# Design review: a minibinder against a bacterial transcriptional regulator

Target, a bacterial transcriptional regulator or one domain of it: MDATHRRFASECFNAAWDLLAKRDRTPEEVDEMIDLAHASRWHWTQTKECTPSNLAVGAWQLSRVYAVAGRQDDALHHGQVSLRLCRDNDLSAFHEGYAYEALARAASDPDRGRYLAIAHDLASRVEDEESREALLADLATV

Starting binder, 64 residues: QGRQKRILDELEENNNAEGFRILLIRYLFLREMGIMDDEDEEDYKLLLKRMRKFFEEQAKKKEQ

Modelled complex:
């Protein structure tokens, strides 16, 4: 039971990512992407070995899929969930930086500008070069 | 190995910089979540190699 939930959490996350990586998506693919992201998060909640990182990244994925779908309020909500998880569990600057990236992508000014500034500061504290460059590149698209 | 190579070939052919970045982030998050297996590690290494080449060539074009 637990191993099955962990497996589906991972598979749904990866399947959602396959759709997220496409340049263009049909409305049906957008709906499927959202469904997969929700399924992934739900399966995490059913596994005993769920970590705060699992949930924070899952919330980030939900924020991004909703942003891609043009569902700004839902994207903001899930970005806020991701940030709360990051802060409550002292997750890395990489996690928290991406939570603020999600908030910035979902928000309007002046909140967008404030979130971007915080995300850039967090990016400067990410030790892993690839992780830091990935976050900076994403921030440049907000 | 064939699937990853085909994905990367398509990204290059379509000049899809965003696709490269989204794929990179996938592996970074898999690592953070603790669900990155040996095949993912090899796919990640190939991605980094191809991505560095792709963005290096993009930078040369913008300098023209």
């Amino acid at each position: 039971m637990d191993a099955t939930h962990r497996r589906f959490a991972s598979e749904c996350f990866n399947a959602a990512w396959d759709l997220l990586a496409k340049r263009d998506r049909t409305p049906e693919e957008v709906d499927e992407m959202i469904d997969l992201a929700h399924a992934s998060r739900w399966h995490w909640t059913q596994t005993k070995e769920c970590t705060p990182s699992n949930l924070a990244v899952g919330a980030w994925q939900l924020s991004r899929v909703y942003a891609v779908a043009g569902r700004q309020d839902d994207a903001l909500h899930h970005g806020q969930v991701s940030l709360r998880l990051c802060r409550d569990n002292d997750l890395s600057a990489f996690h928290e930086g991406y939570a603020y990236e999600a908030l910035a992508r979902a928000a309007s000014d002046p909140d967008r500008g404030r979130y971007l500034a915080i995300a850039h500061d967090l990016a400067s504290r990410v030790e892993d070069e690839e992780s830091r460059e990935a976050l900076l590149a994403d921030l440049a698209t907000v | 190995q064939g699937r990853q190579k085909r994905i990367l070939d398509e990204l290059e052919e379509n000049n899809n910089a965003e696709g490269f970045r989204i794929l990179l982030i996938r592996y970074l998050f898999l690592r953070e979540m603790g669900i990155m297996d040996d095949e993912d590690e090899e796919d990640y290494k190939l991605l980094l190699k191809r991505m560095r080449k792709f963005f290096e060539e993009q930078a040369k074009k913008k300098e023209q």

The site was a largely helical surface with an aromatic centre formed by target F13, W17, W60, F94 and Y98, together with V57. Polar and acidic target residues, including N14, D18, E130 and D138, bordered it. The starting binder met this surface mainly through its second helix and the loop that followed. All structures and outcomes described here were predicted by computation, and none was checked by experiment.

Each design made one substitution in the current lead, which was initially the starting binder.

## The second helix around target W17

R26Y was predicted to leave binding about the same. In the binder's second helix, R26 had packed against target N14 and W17, hydrogen-bonded to N14 and formed a salt bridge with D18. Tyrosine gave up the salt bridge, kept the other contacts and reached target F13, while binder E32 and I35 picked up target S92 and R6, respectively. These gains may have offset the lost charge pair, and the lead kept its arginine.

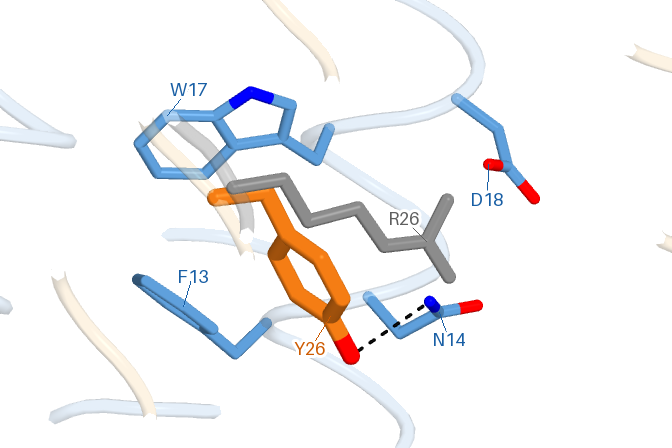
R26Y beside target F13, N14, W17 and D18, with the old side chain in gray, the new one in orange and target residues in blue. Here and below, any dashes link polar atoms that lie close in one sampled model; only those that persist from model to model count as bonds in the text.

I25F, one position earlier, was disfavored by the calculation. Isoleucine had rested against target W17 and Y98. Phenylalanine kept W17 but exchanged Y98 for A134 and D138, suggesting that the ring fitted poorly among the aromatics and lay toward the acidic border instead.

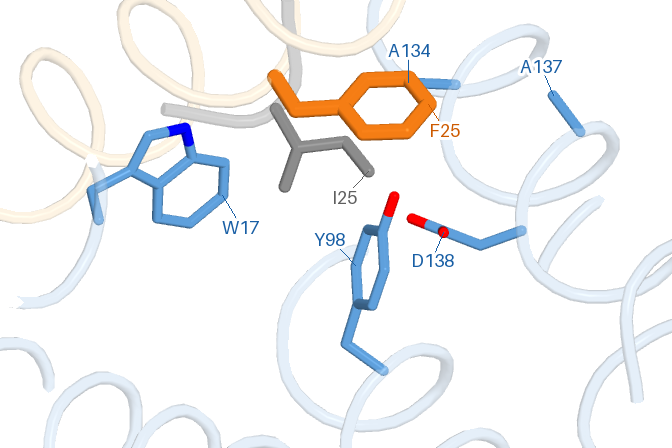
I25F with target W17, Y98, A134, A137 and D138.

G19A made no appreciable difference to predicted binding. The glycine, early in the second helix, had only grazed target A21, and alanine found no consistent partner. Alanine generally suits a helix better than glycine, but that brought no evident benefit here, and the substitution was not retained.

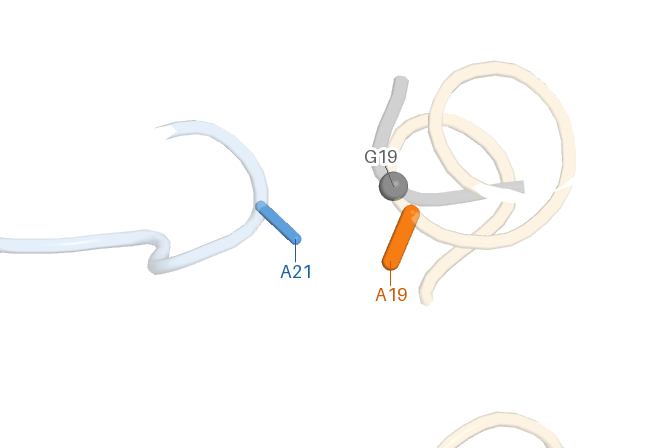
G19A near target A21.

F29V was expected to give a weaker binder. F29 had sat in the centre of the site among target W17, V57, W60, F94 and Y98. Valine touched F13, V57 and F94 but no longer reached either tryptophan or Y98, and binder L28, R31 and L48 also lost contacts. The small branched side chain probably left this hydrophobic hollow underfilled.

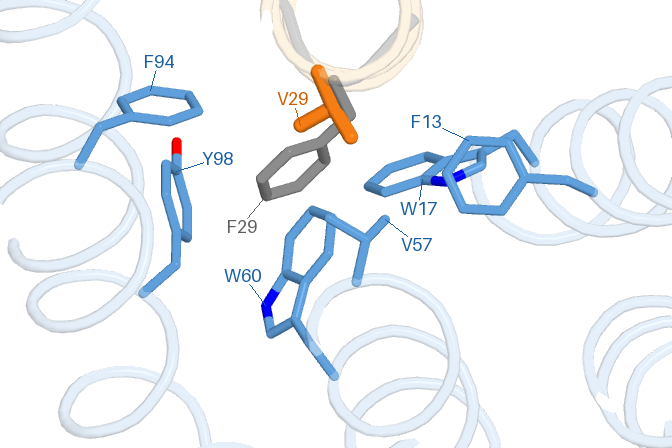
F29V among target F13, W17, V57, W60, F94 and Y98.

I22L was predicted to strengthen binding, and this design became the current lead. In the second helix, I22 had made a backbone hydrogen bond to target W17 and packed against W17, L20 and A21. Leucine kept the hydrogen bond but packed only against A21, so the contacts did not explain the gain. Leucine's greater preference for helices may have contributed.

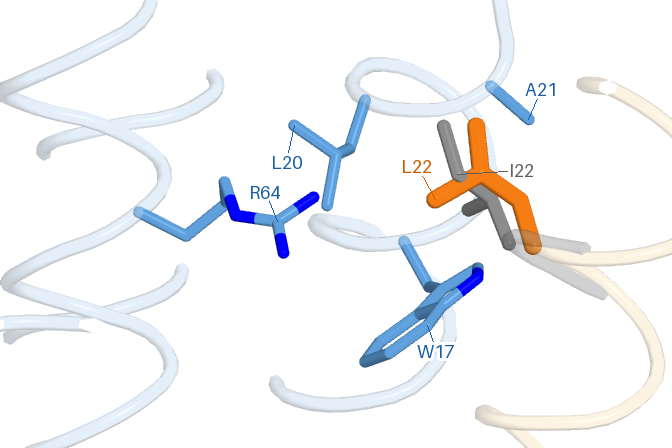
I22L with target W17, L20, A21 and R64.

## The aromatic centre and target N14

L30F, made on the lead now carrying L22, was strongly disfavored by the calculation. L30 had lain against target F13, and phenylalanine extended that contact to N14. Along the same helix, binder R26 lost its hydrogen bond to the target N14 backbone, and binder L28 lost target F94. The rigid ring may have crowded this edge and shifted the helix.

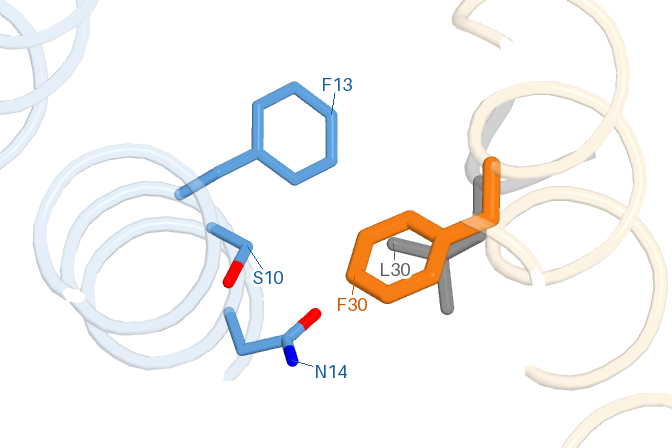
L30F beside target S10, F13 and N14.

F29Y was predicted to weaken binding. Tyrosine touched the same target residues as phenylalanine, namely W17, V57, W60, F94 and Y98, so no lost contact accounted for the result. A plausible cost was burying a hydroxyl without a hydrogen-bond partner. Together with F29V, this suggested a preference for a large, wholly nonpolar side chain.

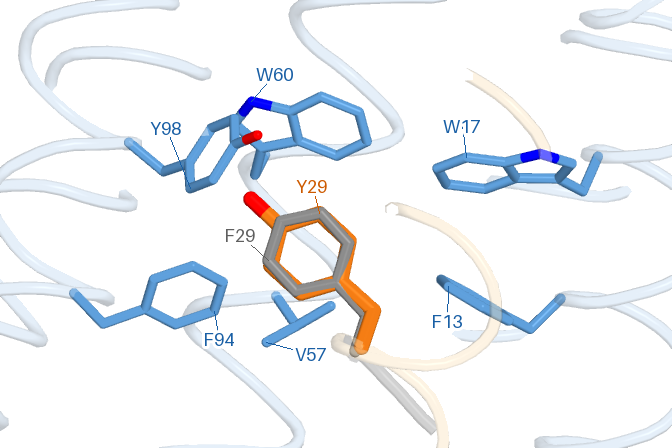
F29Y among target F13, W17, V57, W60, F94 and Y98.

R26Y, repeated on the L22 background, was expected to give a weaker binder. Tyrosine again packed against target F13, N14 and W17, hydrogen-bonded to N14 and forfeited the D18 salt bridge. In this lead, however, arginine also had a hydrogen bond to the target N14 backbone to lose, and the earlier gains elsewhere did not recur. Either difference could explain why a previously neutral substitution now carried a cost.

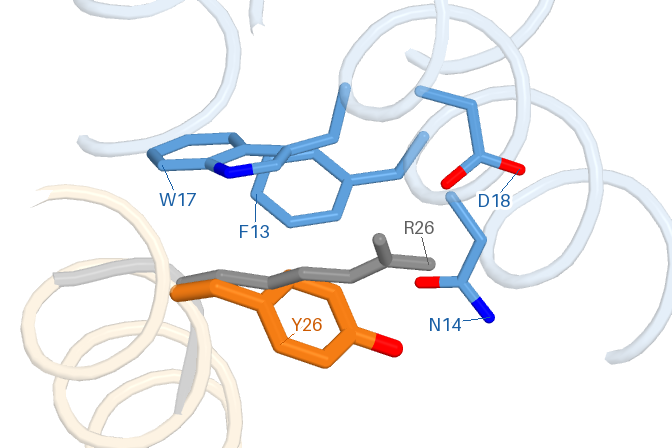
R26Y with target F13, N14, W17 and D18.

## The end of the second helix and the adjoining loop

E32D was predicted to weaken binding greatly. Aspartate preserved glutamate's backbone hydrogen bond to target S53 and its packing against F94 and H95. Elsewhere, binder R31 regained a hydrogen bond to target S131, but binder R26 lost one to target N14 and binder G34 lost its backbone bond to target R6. The local contacts did not explain so large an effect; the shorter side chain, less suited to helices, may have altered how this end was seated.

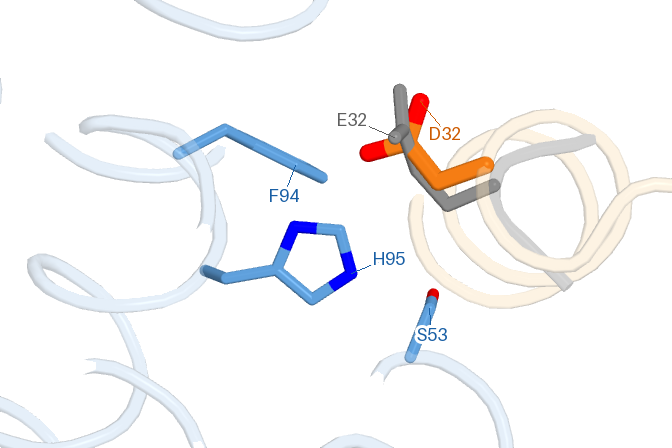
E32D beside target S53, F94 and H95.

The I35F design was expected to be a much weaker binder. From the loop, I35 had packed against target S10 and W44, whereas phenylalanine met R6 and S10 and left W44. Binder E32 and M33 lost their backbone hydrogen bonds to target S53 and N54, and binder L30 lost target F13. The ring appeared to displace the end of the helix, a cost that new polar contacts farther away did not make up.

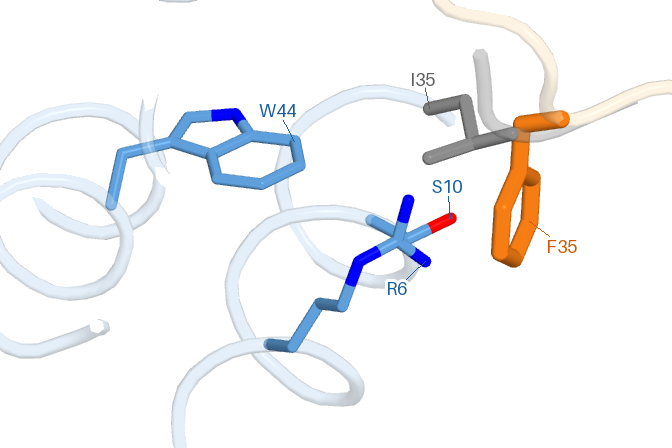
I35F with target R6, S10 and W44.

## The flanks at target E130 and F13

L48F, in the binder's third helix, was disfavored by the calculation. Leucine had only brushed target E130 in the current lead. Phenylalanine packed against it, but binder L28 lost its own contact with that glutamate. The added bulk may simply have displaced a more useful interaction.

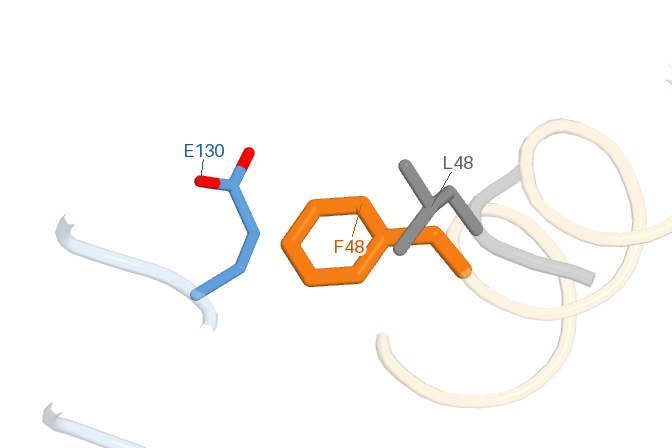
L48F near target E130.

L30K left predicted binding essentially unchanged. Lysine maintained the packing against target F13, presumably through its aliphatic stem, and added a hydrogen bond to target N14, while binder M33 gained target W44. Set beside L30F, this suggested a partly exposed position that accepted a flexible chain more readily than a ring. The lead kept L30.

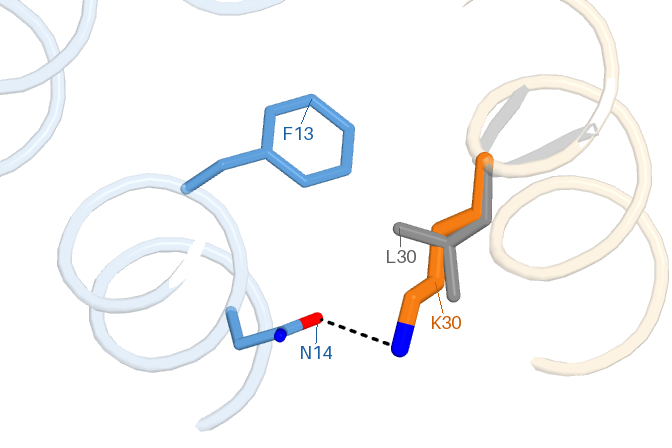
L30K beside target F13 and N14.

L28N was heavily disfavored by the calculation. From the second helix, L28 had spanned target F94 and E130, while asparagine kept only F94. Placing a polar amide against an aromatic surface probably sacrificed hydrophobic burial, and asparagine's low helix preference may have added to the loss.

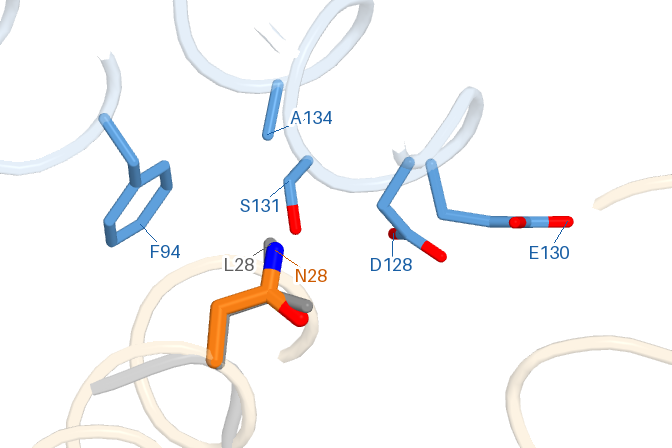
L28N with target F94, D128, E130, S131 and A134.

## The surface formed by target W17, W60 and Y98

I25L was favored by the calculation and joined I22L in the current lead. In the preceding lead, I25 had packed only against target W17. Leucine retained that contact and also reached W60 and Y98. Since the two side chains are the same size, the gain probably came from shape, with the branch farther from the backbone fitting the aromatic surface in a way that the bulkier phenylalanine had not.

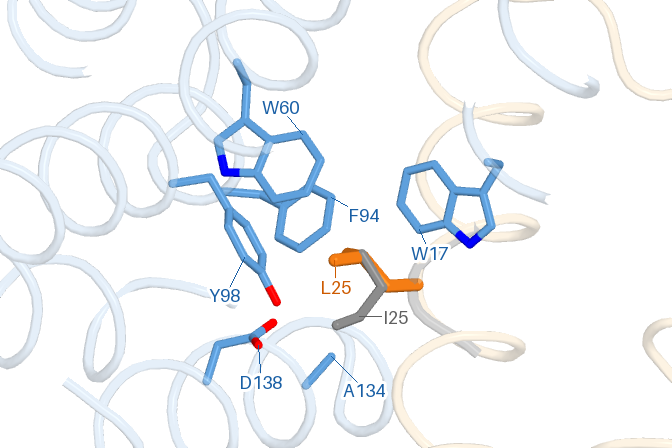
I25L with target W17, W60, F94, Y98, A134 and D138.

## The third helix and the loop before it

Y44H, made on the lead carrying L22 and L25, was predicted to weaken binding. At this third-helix position, both tyrosine and histidine made only glancing contact with target E130, so the interface offered no explanation. Tyrosine may have helped support the binder's own fold.

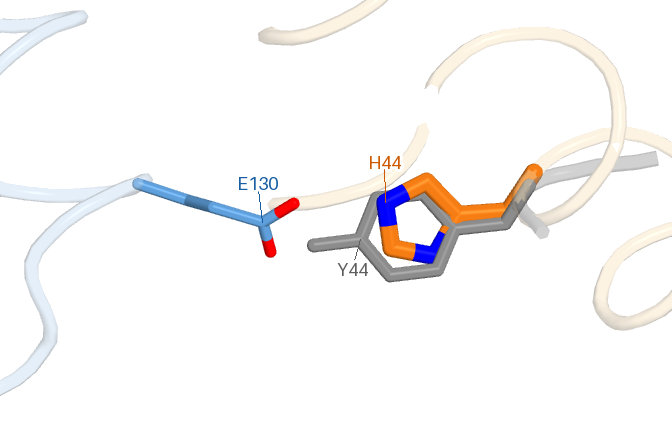
Y44H near target E130.

The I35M design was expected to be a weaker binder. Methionine kept the loop's contacts with target S10 and W44, although binder L22 lost the packing against target W17 that it had in the current lead. With I35F, this suggested that compact, branched isoleucine seated the loop better than a longer or bulkier side chain.

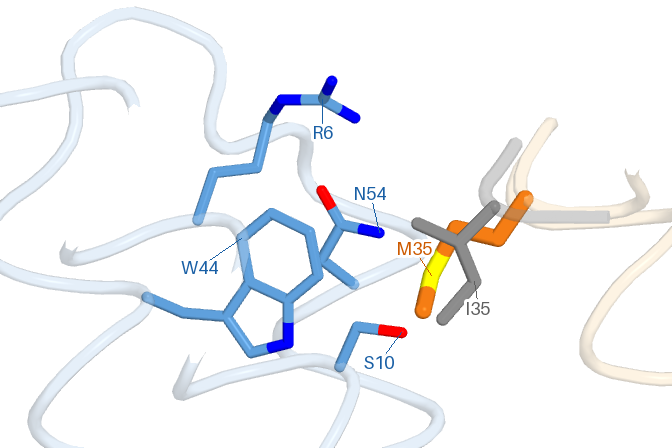
I35M with target R6, S10, W44 and N54.

## The interface as a whole

The best design overall carried I22L and I25L: QGRQKRILDELEENNNAEGFRLLLLRYLFLREMGIMDDEDEEDYKLLLKRMRKFFEEQAKKKEQ

It was expected to be a much stronger binder than the starting design, and its interface was predicted with confidence. In this complex, binder L22 packed against target W17, L20 and A21, while binder L25 and F29 shared target W17, W60 and Y98.

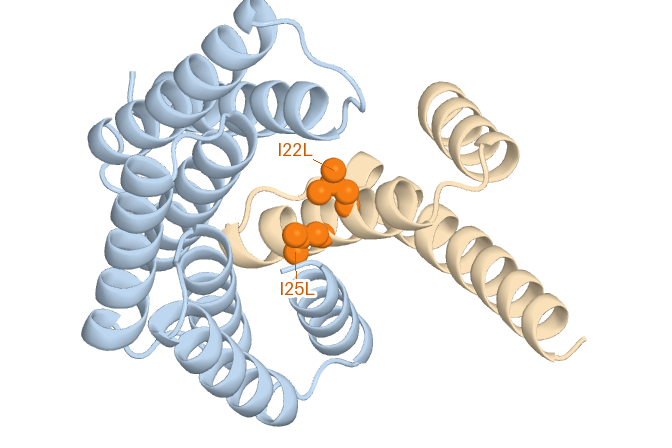
The whole final complex, with the target in pale blue, the binder in pale orange and the I22L and I25L side chains as orange spheres.

For this target, the predictions favored a helix presenting closely fitted nonpolar side chains to the aromatic centre: phenylalanine at binder position 29, leucine at 22, 25 and 28, and isoleucine at 35 in the following loop. Binder M33 also packed against target F13, N54 and V57, but was never varied. At the border, they favored arginine at 26, paired with target N14 and D18, and glutamate at 32 against target F94 and H95. Position 30 accepted leucine or lysine, and the third helix fared better with Y44 and L48 left in place.

The predictions argued against introducing phenylalanine at 25, 30, 35 or 48, shrinking or hydroxylating F29, putting a small polar residue at 28, shortening E32 or lengthening I35. Both predicted gains came from changing the shape of an aliphatic side chain near target W17 without changing its size.